A glycine in a short loop, with no side chain to cover its backbone, marks the binding site on the target, a VapC9 PIN-like domain-containing protein from Nitrososphaerota. Beside it runs a helix in which lysines surround a nonpolar patch of leucine and valine. The binder is a 92-residue minibinder that meets this surface mainly through its second and third helices. All structures and binding effects described here are computational predictions, not experimental measurements.

Target sequence: MKVLFDASFLMLSAELGKDLISLAEDAIGEKIEPYILCDSIEELKAISKHRGKRASLAKVALKLAEKMTLIKLDLEEALEVDEKLLRASRMHGLILATIDSKLMKKARETGIPVLSVGRGLKIRLEGIIP

Starting binder sequence: QEEEEIEEIFEELEEEEKEEARSFYNFFSSFGKEEAQILFDIYLEIFEEELEELRERERSEEEEEEELEEEEENLRRRYRIFLFARRLLAQQ

Predicted structure:
Amino acid sequence: MKVLFDASFLMLSAELGKDLISLAEDAIGEKIEPYILCDSIEELKAISKHRGKRASLAKVALKLAEKMTLIKLDLEEALEVDEKLLRASRMHGLILATIDSKLMKKARETGIPVLSVGRGLKIRLEGIIP
Amino acid sequence: QEEEEIEEIFEELEEEEKEEARSFYNFFSSFGKEEAQILFDIYLEIFEEELEELRERERSEEEEEEELEEEEENLRRRYRIFLFARRLLAQQ
Repeated sequence: MKVLFDASFLMLSAELGKDLISLAEDAIGEKIEPYILCDSIEELKAISKHRGKRASLAKVALKLAEKMTLIKLDLEEALEVDEKLLRASRMHGLILATIDSKLMKKARETGIPVLSVGRGLKIRLEGIIP
Repeated sequence: QEEEEIEEIFEELEEEEKEEARSFYNFFSSFGKEEAQILFDIYLEIFEEELEELRERERSEEEEEEELEEEEENLRRRYRIFLFARRLLAQQ
């Protein structure tokens, strides 16, 4: 099962100190092949250059991303990262993993399957799985 | 002297807390021993900073005392769990 993760999902995993990918695999009963955009890596790097708790958690999130397959999109650079995530998911047949409710809504409206984490670490998989 | 205080903390951990610590140890060890050490140090530093911020809020008396006590208890519990997990790594 191929899944594209955004920065928000990795930041949550870092904040909790938990392997959310393994939790998702256990809940779904399938192995996850994790992907991440170059743009999401750049978002995490930008956060990690500041000081404080959020920057420290971004460093943890970047470490988690090292195990993922990198996707480099050759699209218009003016696009928002959210739009790039939606496009990459459609182009490569990926499930989109995010905790951002705005992005989840856009994915649902455009027929992109979504993996999310709710209260109590409840894993949700929505949409038609490729 | 500090080592004796730390050992008392570990003796007071509940079995459920020790299992939680083993879960964190297993997860972070998957990145390698040196990487796991760095990650545990990051979390312990975060918890220490959050505890200090909480004490400052208590002095300012801007929030209800019951909420602050619960928040502090949760932070101290997480700190002890991560400290124990880091000890497991050092014994490897």

Each mutant is compared with the parent sequence, meaning the best design up to that point. Substitutions are always in the binder.

## Mutant 1: Ile46→Met

Ile46, in binder helix 3, rests against target Lys53, Ser56 and Leu57. We would call Ile46→Met neutral for predicted binding, and the parent sequence stands. Methionine reaches the same residues, so one nonpolar side chain appears to substitute for another.

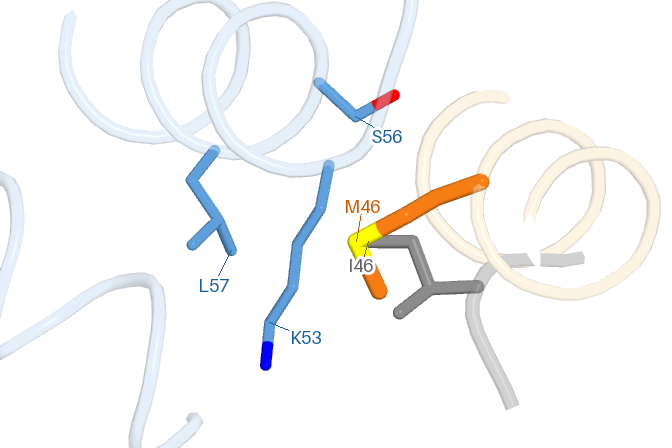
Ile46→Met beside target Lys53, Ser56 and Leu57, with the old side chain in gray, the new one in orange and target residues in blue. Throughout, dashed lines are the polar contacts of just the one model drawn; some don't hold up in repeat predictions, and the text doesn't count them.

## Mutant 2: Glu35→Asp

Glu35, in helix 3, forms a salt bridge with target Lys63. The Glu35→Asp mutant is predicted to bind more avidly and becomes the parent sequence. Aspartate keeps the bridge and also lies against the lysine. The shorter side chain may make a snugger pair, enough to offset the like charge of nearby target Glu66.

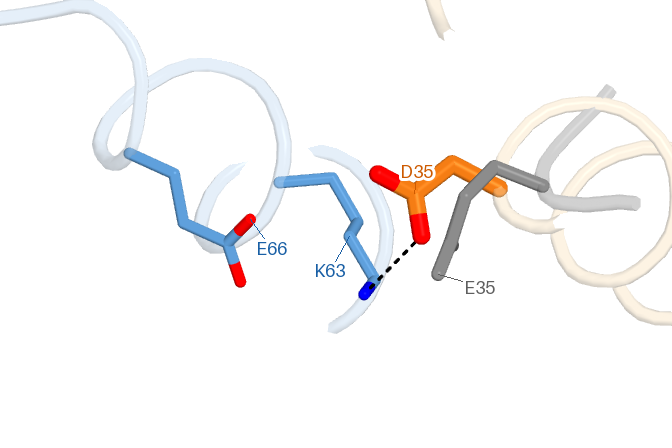
Glu35→Asp with target Lys63 and Glu66.

## Mutant 3: Ile46→Leu

Leucine replaces the isoleucine that contacts target Lys53, Ser56 and Leu57. After Ile46→Leu, predicted affinity holds, and the substitution is not kept. Leucine retains Lys53 and Leu57 but misses Ser56. Binder Phe27 also leaves target Val60, and hydrogen bonds from binder Ser23 to target Lys18 and from the binder Ser30 backbone to target Lys67 disappear. These losses seem to cost little.

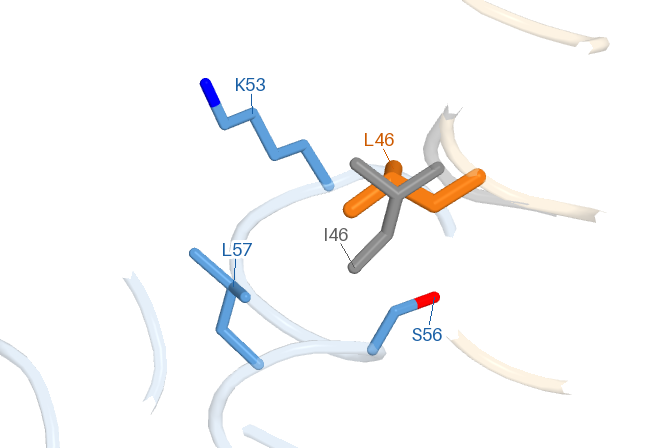
Ile46→Leu with target Lys53, Ser56 and Leu57.

## Mutant 4: Phe31→Asp

Phe31, in helix 2, lies across target Lys63, Leu64 and Lys67. We would count Phe31→Asp a heavy loss for predicted binding, and it is discarded. The mutant cannot be placed on the target with confidence. Although lysines might seem to invite an acid, the ring probably covers their hydrocarbon stems and Leu64, where a carboxylate would be costly to bury.

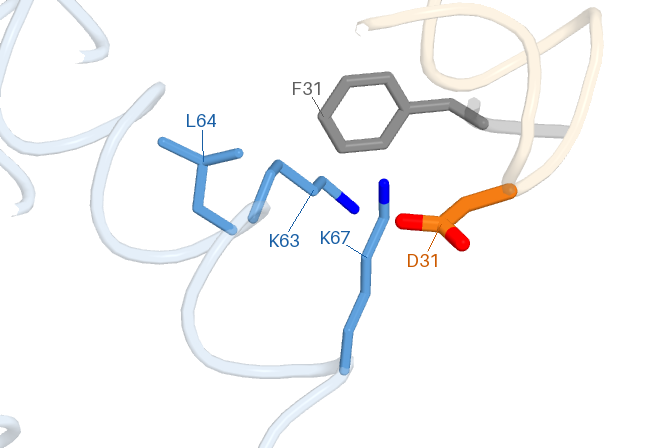
Phe31→Asp, laid onto the earlier design's pose, with target Lys63, Leu64 and Lys67.

## Mutant 5: Ser30→Ala + Asp35→Asn

Ser30, in helix 2, hydrogen-bonds to target Lys67 through both side chain and backbone, while Asp35 pairs with target Lys63. The double mutant is expected to bind less avidly than the parent sequence and is dropped. Ala30 keeps only the backbone bond, and uncharged Asn35 merely grazes Lys63 and Glu66. The binder's Ser23 bond and Phe27 contact with Val60 also go. Losing either the hydroxyl or the salt bridge could be responsible, and this mutant cannot separate them.

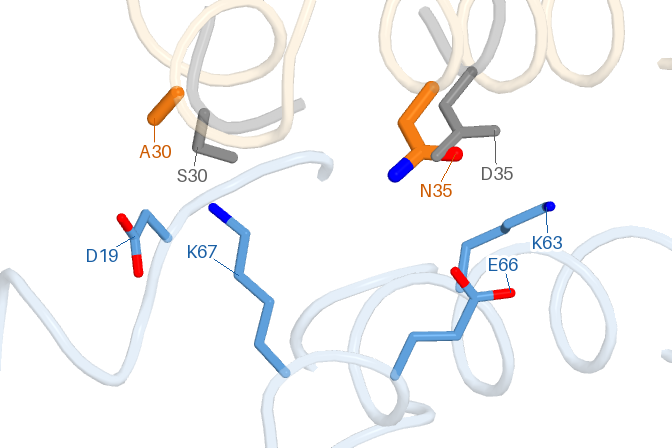
Ser30→Ala + Asp35→Asn with target Asp19, Lys63, Glu66 and Lys67.

## Mutant 6: Phe27→Asn

Phe27, in helix 2, spans the target loop of Gly17, Lys18 and Asp19 and reaches Val60 and Leu64. As a result of Phe27→Asn, predicted affinity decreases, so phenylalanine stays. Asparagine only brushes Asp19, and binder Ser23 loses its bond to Lys18. Binder Tyr43 gains contact with target Ala14 and Gly17, but this apparently cannot replace a broad ring bridging loop and helix.

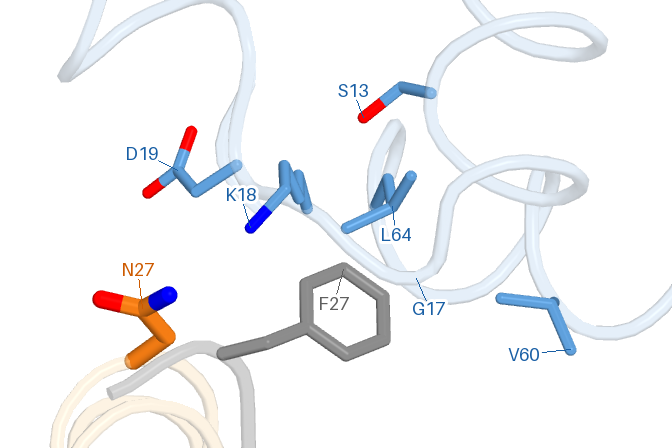
Phe27→Asn with target Ser13, Gly17, Lys18, Asp19, Val60 and Leu64.

## Mutant 7: Ile42→Thr

Ile42, in helix 3, sits against target Ser56 and Val60. We would rate Ile42→Thr neutral for predicted binding, and it is not adopted. Threonine scarcely reaches either residue. Binder Tyr43 gains Gly17, while the Ser23 bond and the Phe27 contact with Val60 lapse. That a smaller, more polar residue serves suggests that position 42 contributes modestly.

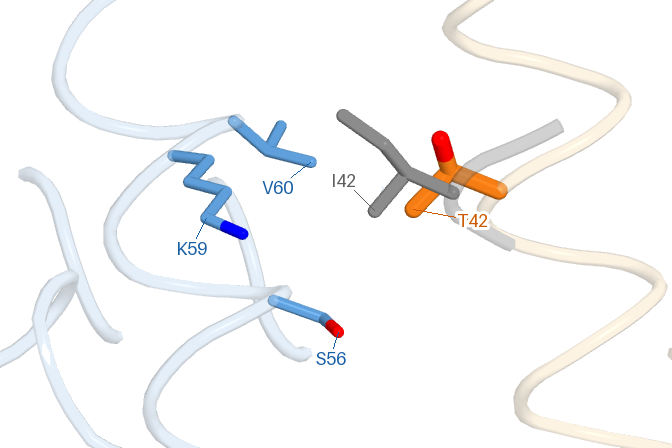
Ile42→Thr with target Ser56, Lys59 and Val60.

## Mutant 8: Ser30→Thr

Ser30 engages target Lys67 with its hydroxyl and its backbone. The Ser30→Thr mutant is predicted to bind much as the parent sequence does, and serine is retained. Threonine preserves both interactions, presumably because it holds a hydroxyl at the same distance from the main chain.

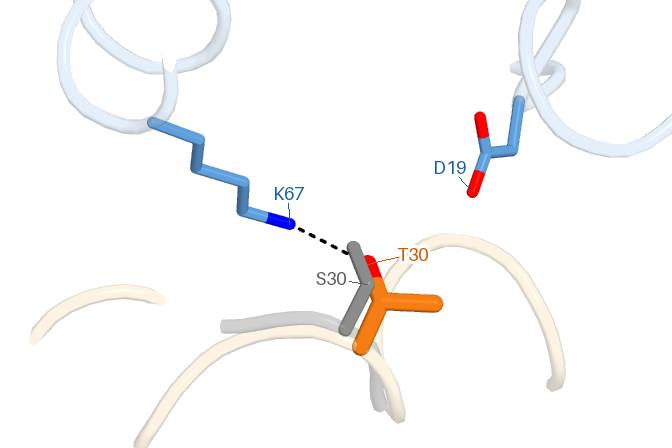
Ser30→Thr with target Asp19 and Lys67.

## Mutant 9: Phe24→Leu

Phe24, in helix 2, leans on target Gly17. With Phe24→Leu, computed affinity increases, and this mutant becomes the parent sequence. Leucine itself hardly touches the glycine. Binder Tyr43 now contacts target Ala14 and Gly17, and Arg78, in binder helix 4, hydrogen-bonds to the backbone of target Glu15. Meanwhile, Phe27 leaves Gly17 and Val60, and the Ser23 bond is lost. The benefit may come from this resettling around the loop rather than from leucine directly.

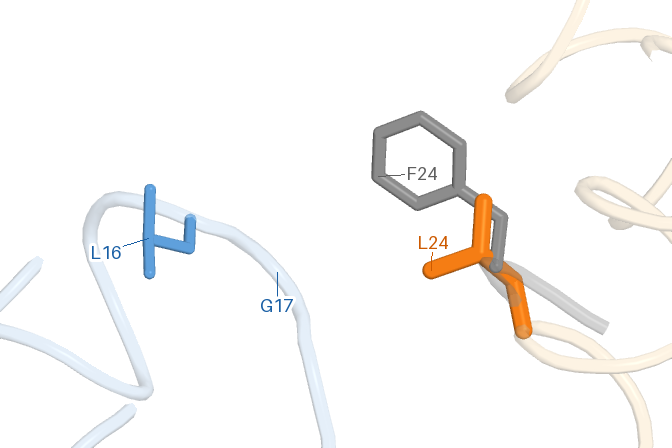
Phe24→Leu with target Leu16 and Gly17.

## Mutant 10: Phe31→Met

Methionine takes the place of the ring covering target Lys63, Leu64 and Lys67. We would call Phe31→Met a loss for predicted binding, and it is set aside. Methionine keeps Leu64 and Lys67 but not Lys63, and the side-chain bond from neighboring binder Ser30 to Lys67 breaks. Nonpolar character alone seems insufficient without the ring's breadth and rigidity.

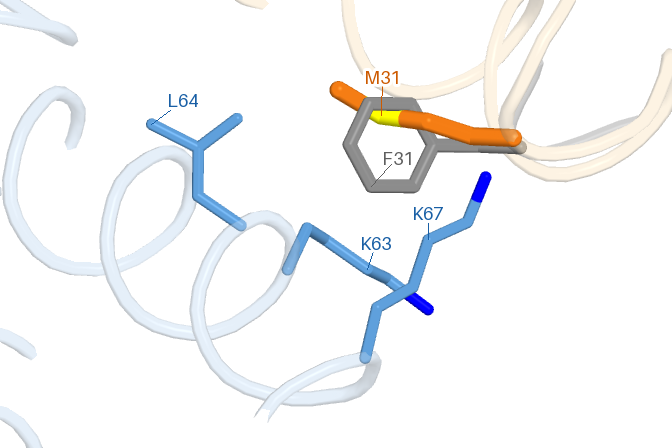
Phe31→Met with target Lys63, Leu64 and Lys67.

## Mutant 11: Tyr43→Phe

Tyr43, in helix 3, hydrogen-bonds to the backbone of target Ala14 and contacts Ala14, Gly17 and Val60. The Tyr43→Phe mutant is expected to bind far less avidly and is rejected. Phenylalanine keeps the nonpolar contacts and even adds target Leu57, but cannot make the hydrogen bond. Since only the hydroxyl is removed, that bond is probably a principal anchor.

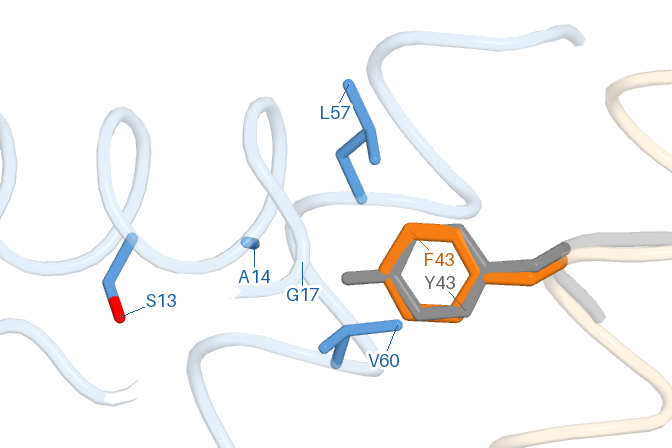
Tyr43→Phe with target Ser13, Ala14, Gly17, Leu57 and Val60.

## Mutant 12: Phe31→Val

A small, branched side chain replaces the phenylalanine lying on target Lys63, Leu64 and Lys67. As a result of Phe31→Val, predicted affinity falls, and the parent sequence stands. Valine makes only glancing contact with Leu64 and Lys67, and is probably too short to cover the patch. Binder Phe27 regains Gly17, while binder Arg78 loses a hydrogen bond to the backbone of target Leu16.

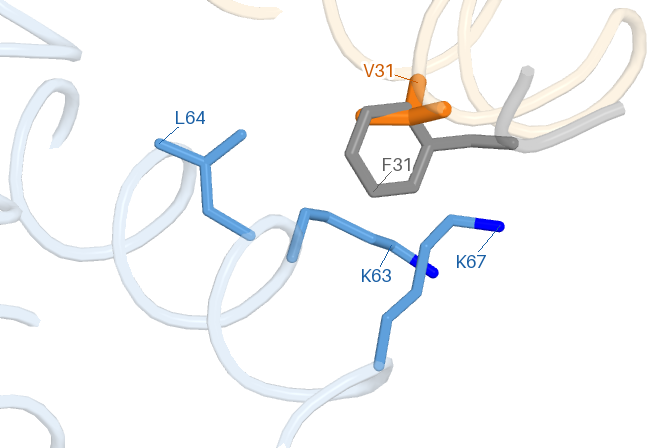
Phe31→Val with target Lys63, Leu64 and Lys67.

## Mutant 13: Tyr43→Phe + Ile46→His

Tyr43 bonds to the target Ala14 backbone, and Ile46, one turn along, meets target Lys53, Ser56 and Leu57. We would judge this pair a severe loss for predicted binding, and neither substitution is kept. No reliable bound arrangement emerges. Tyr43→Phe is very damaging alone and could account for the result, so the effect of histidine remains unknown.

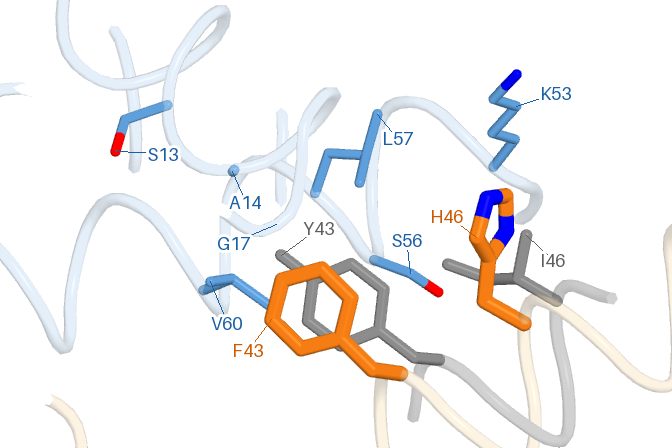
Tyr43→Phe + Ile46→His with target Ser13, Ala14, Gly17, Lys53, Ser56, Leu57 and Val60.

## Mutant 14: Phe31→Gly

This substitution removes the side chain that contacts target Lys63, Leu64 and Lys67. The Phe31→Gly mutant is predicted to bind less avidly than the parent sequence and is not retained. Glycine makes no persistent contact with the target. It likely leaves the patch uncovered, and may also loosen the binder helix.

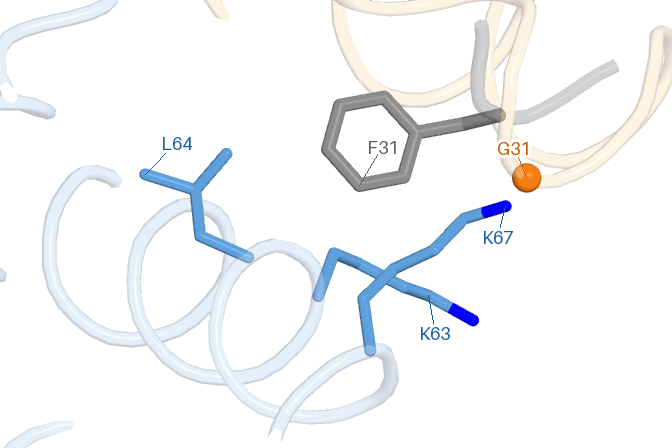
Phe31→Gly with target Lys63, Leu64 and Lys67.

## Mutant 15: Ser30→Asn

Ser30 holds target Lys67 through side-chain and backbone hydrogen bonds. Following Ser30→Asn, computed affinity decreases, so serine remains. Asparagine keeps the backbone bond, but its side chain bonds to target Asp19 instead. Given that threonine is tolerated, a short hydroxyl directed at Lys67 appears more useful than this alternative.

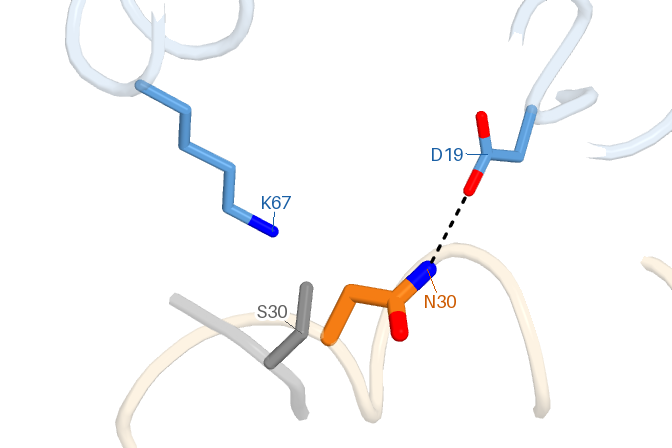
Ser30→Asn with target Asp19 and Lys67.

## Mutant 16: Leu39→Met

Leu39, in helix 3, contacts target Val60 and Lys63. We would call Leu39→Met a gain for predicted binding, and it enters the parent sequence. Methionine touches the same residues, while binder Ile46 slips off target Ser56. The contacts do not explain the gain, although an unbranched, flexible chain may fit this surface more closely.

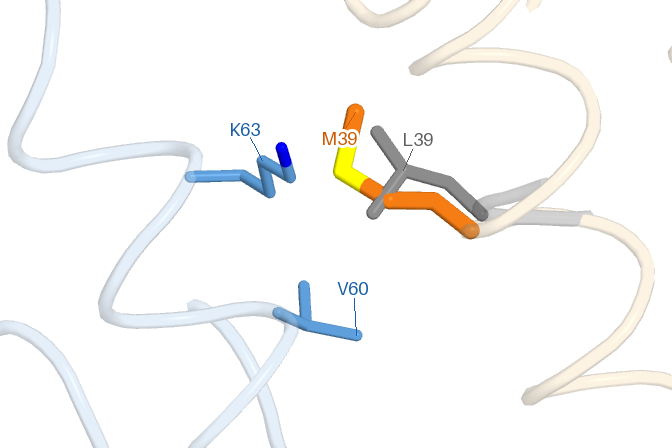
Leu39→Met with target Val60 and Lys63.

## Mutant 17: Leu24→Tyr + Ile46→Met

Leu24 only skims target Gly17, and Ile46 now contacts target Lys53 and Leu57. The double mutant is expected to bind more avidly and becomes the parent sequence. Tyr24 settles against Gly17, and Met46 recovers Ser56. Elsewhere in the binder, Phe27 gains Gly17 and Ile38 gains Lys63, while Phe31 leaves Lys63 and Tyr43 loses its nonpolar contact with Ala14 and Gly17. Better coverage of the loop and helix may be the reason. Ile46→Met alone is neutral in the starting sequence, but neither substitution is isolated in this background, so neither can take the credit.

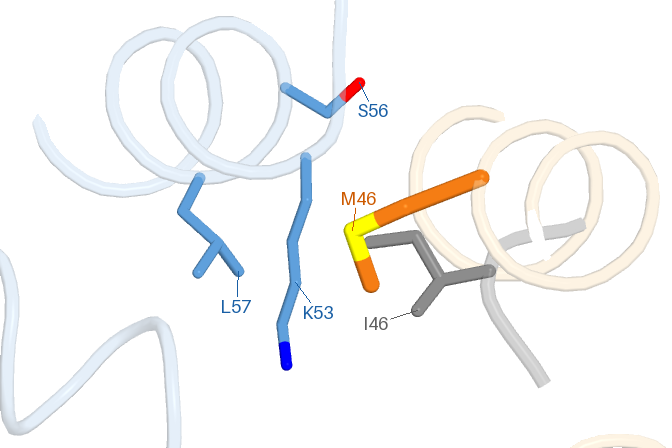
The Ile46→Met substitution with target Lys53, Ser56 and Leu57.

## Mutant 18: Phe27→Leu

Phe27 here covers target Gly17, Lys18, Asp19 and Leu64. As a result of Phe27→Leu, predicted affinity drops sharply, and the substitution is discarded. Leucine retains only Lys18 and Asp19. Binder Tyr43 regains Ala14, but binder Ile38 loses Lys63. Like asparagine, leucine seems unable to span the gap from loop to helix, even though it is nonpolar.

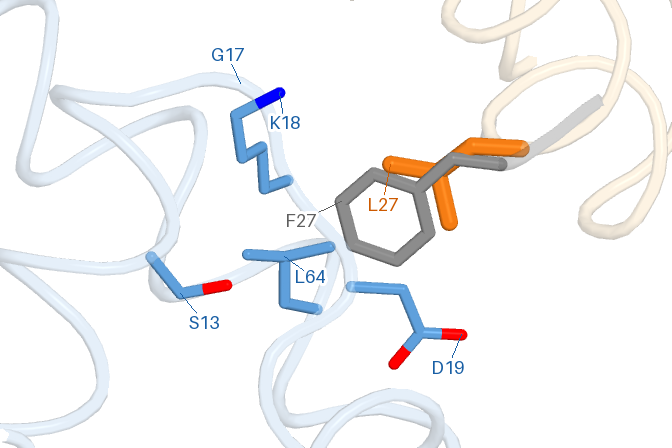
Phe27→Leu with target Ser13, Gly17, Lys18, Asp19 and Leu64.

## The resulting design

Mutant 17 is the best design overall. Relative to the start it carries Phe24→Tyr + Glu35→Asp + Leu39→Met + Ile46→Met. It is predicted to bind far better, and its interface is modelled with confidence.

Final binder sequence: QEEEEIEEIFEELEEEEKEEARSYYNFFSSFGKEDAQIMFDIYLEMFEEELEELRERERSEEEEEEELEEEEENLRRRYRIFLFARRLLAQQ

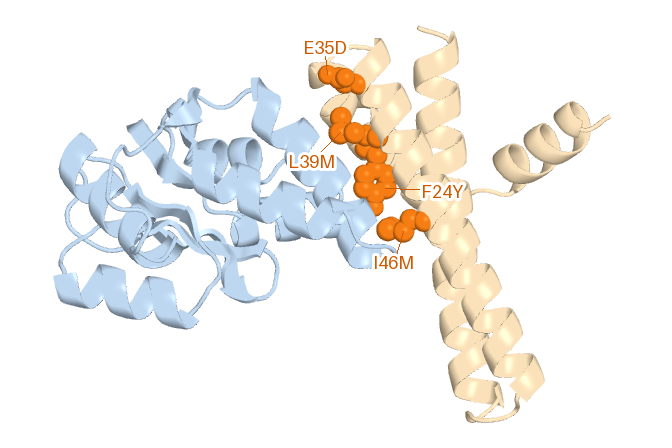
The final complex, with the target in pale blue, the binder in pale orange and side chains that differ from the start as orange spheres.

## What the target asks of a binder

The predictions favor three aromatic anchors on the binder: Phe27 bridging the target's Gly17 loop and Leu64, Phe31 covering target Leu64 and Lys67, and Tyr43 hydrogen-bonding to the target Ala14 backbone. Around them, they favor serine or threonine at position 30 for target Lys67, aspartate at 35 for target Lys63, and methionine at 39 against target Val60.

Other binder positions allow more latitude. Position 46 accepts isoleucine, leucine or methionine, and 42 accepts isoleucine or threonine. At 24, leucine is preferred to phenylalanine, while tyrosine is supported only alongside Met46. Phe28, Ile38, Glu50 and Arg78 also contact the target in the final model but are untested.

The predictions disfavor removing the Tyr43 hydroxyl, replacing the ring at 27 or 31 with a nonaromatic residue, placing asparagine at 30, and removing the hydroxyl at 30 together with the charge at 35. Despite the target's many lysines, an acid is favored where it can pair with one, as at 35, and strongly disfavored over the nonpolar patch at 31.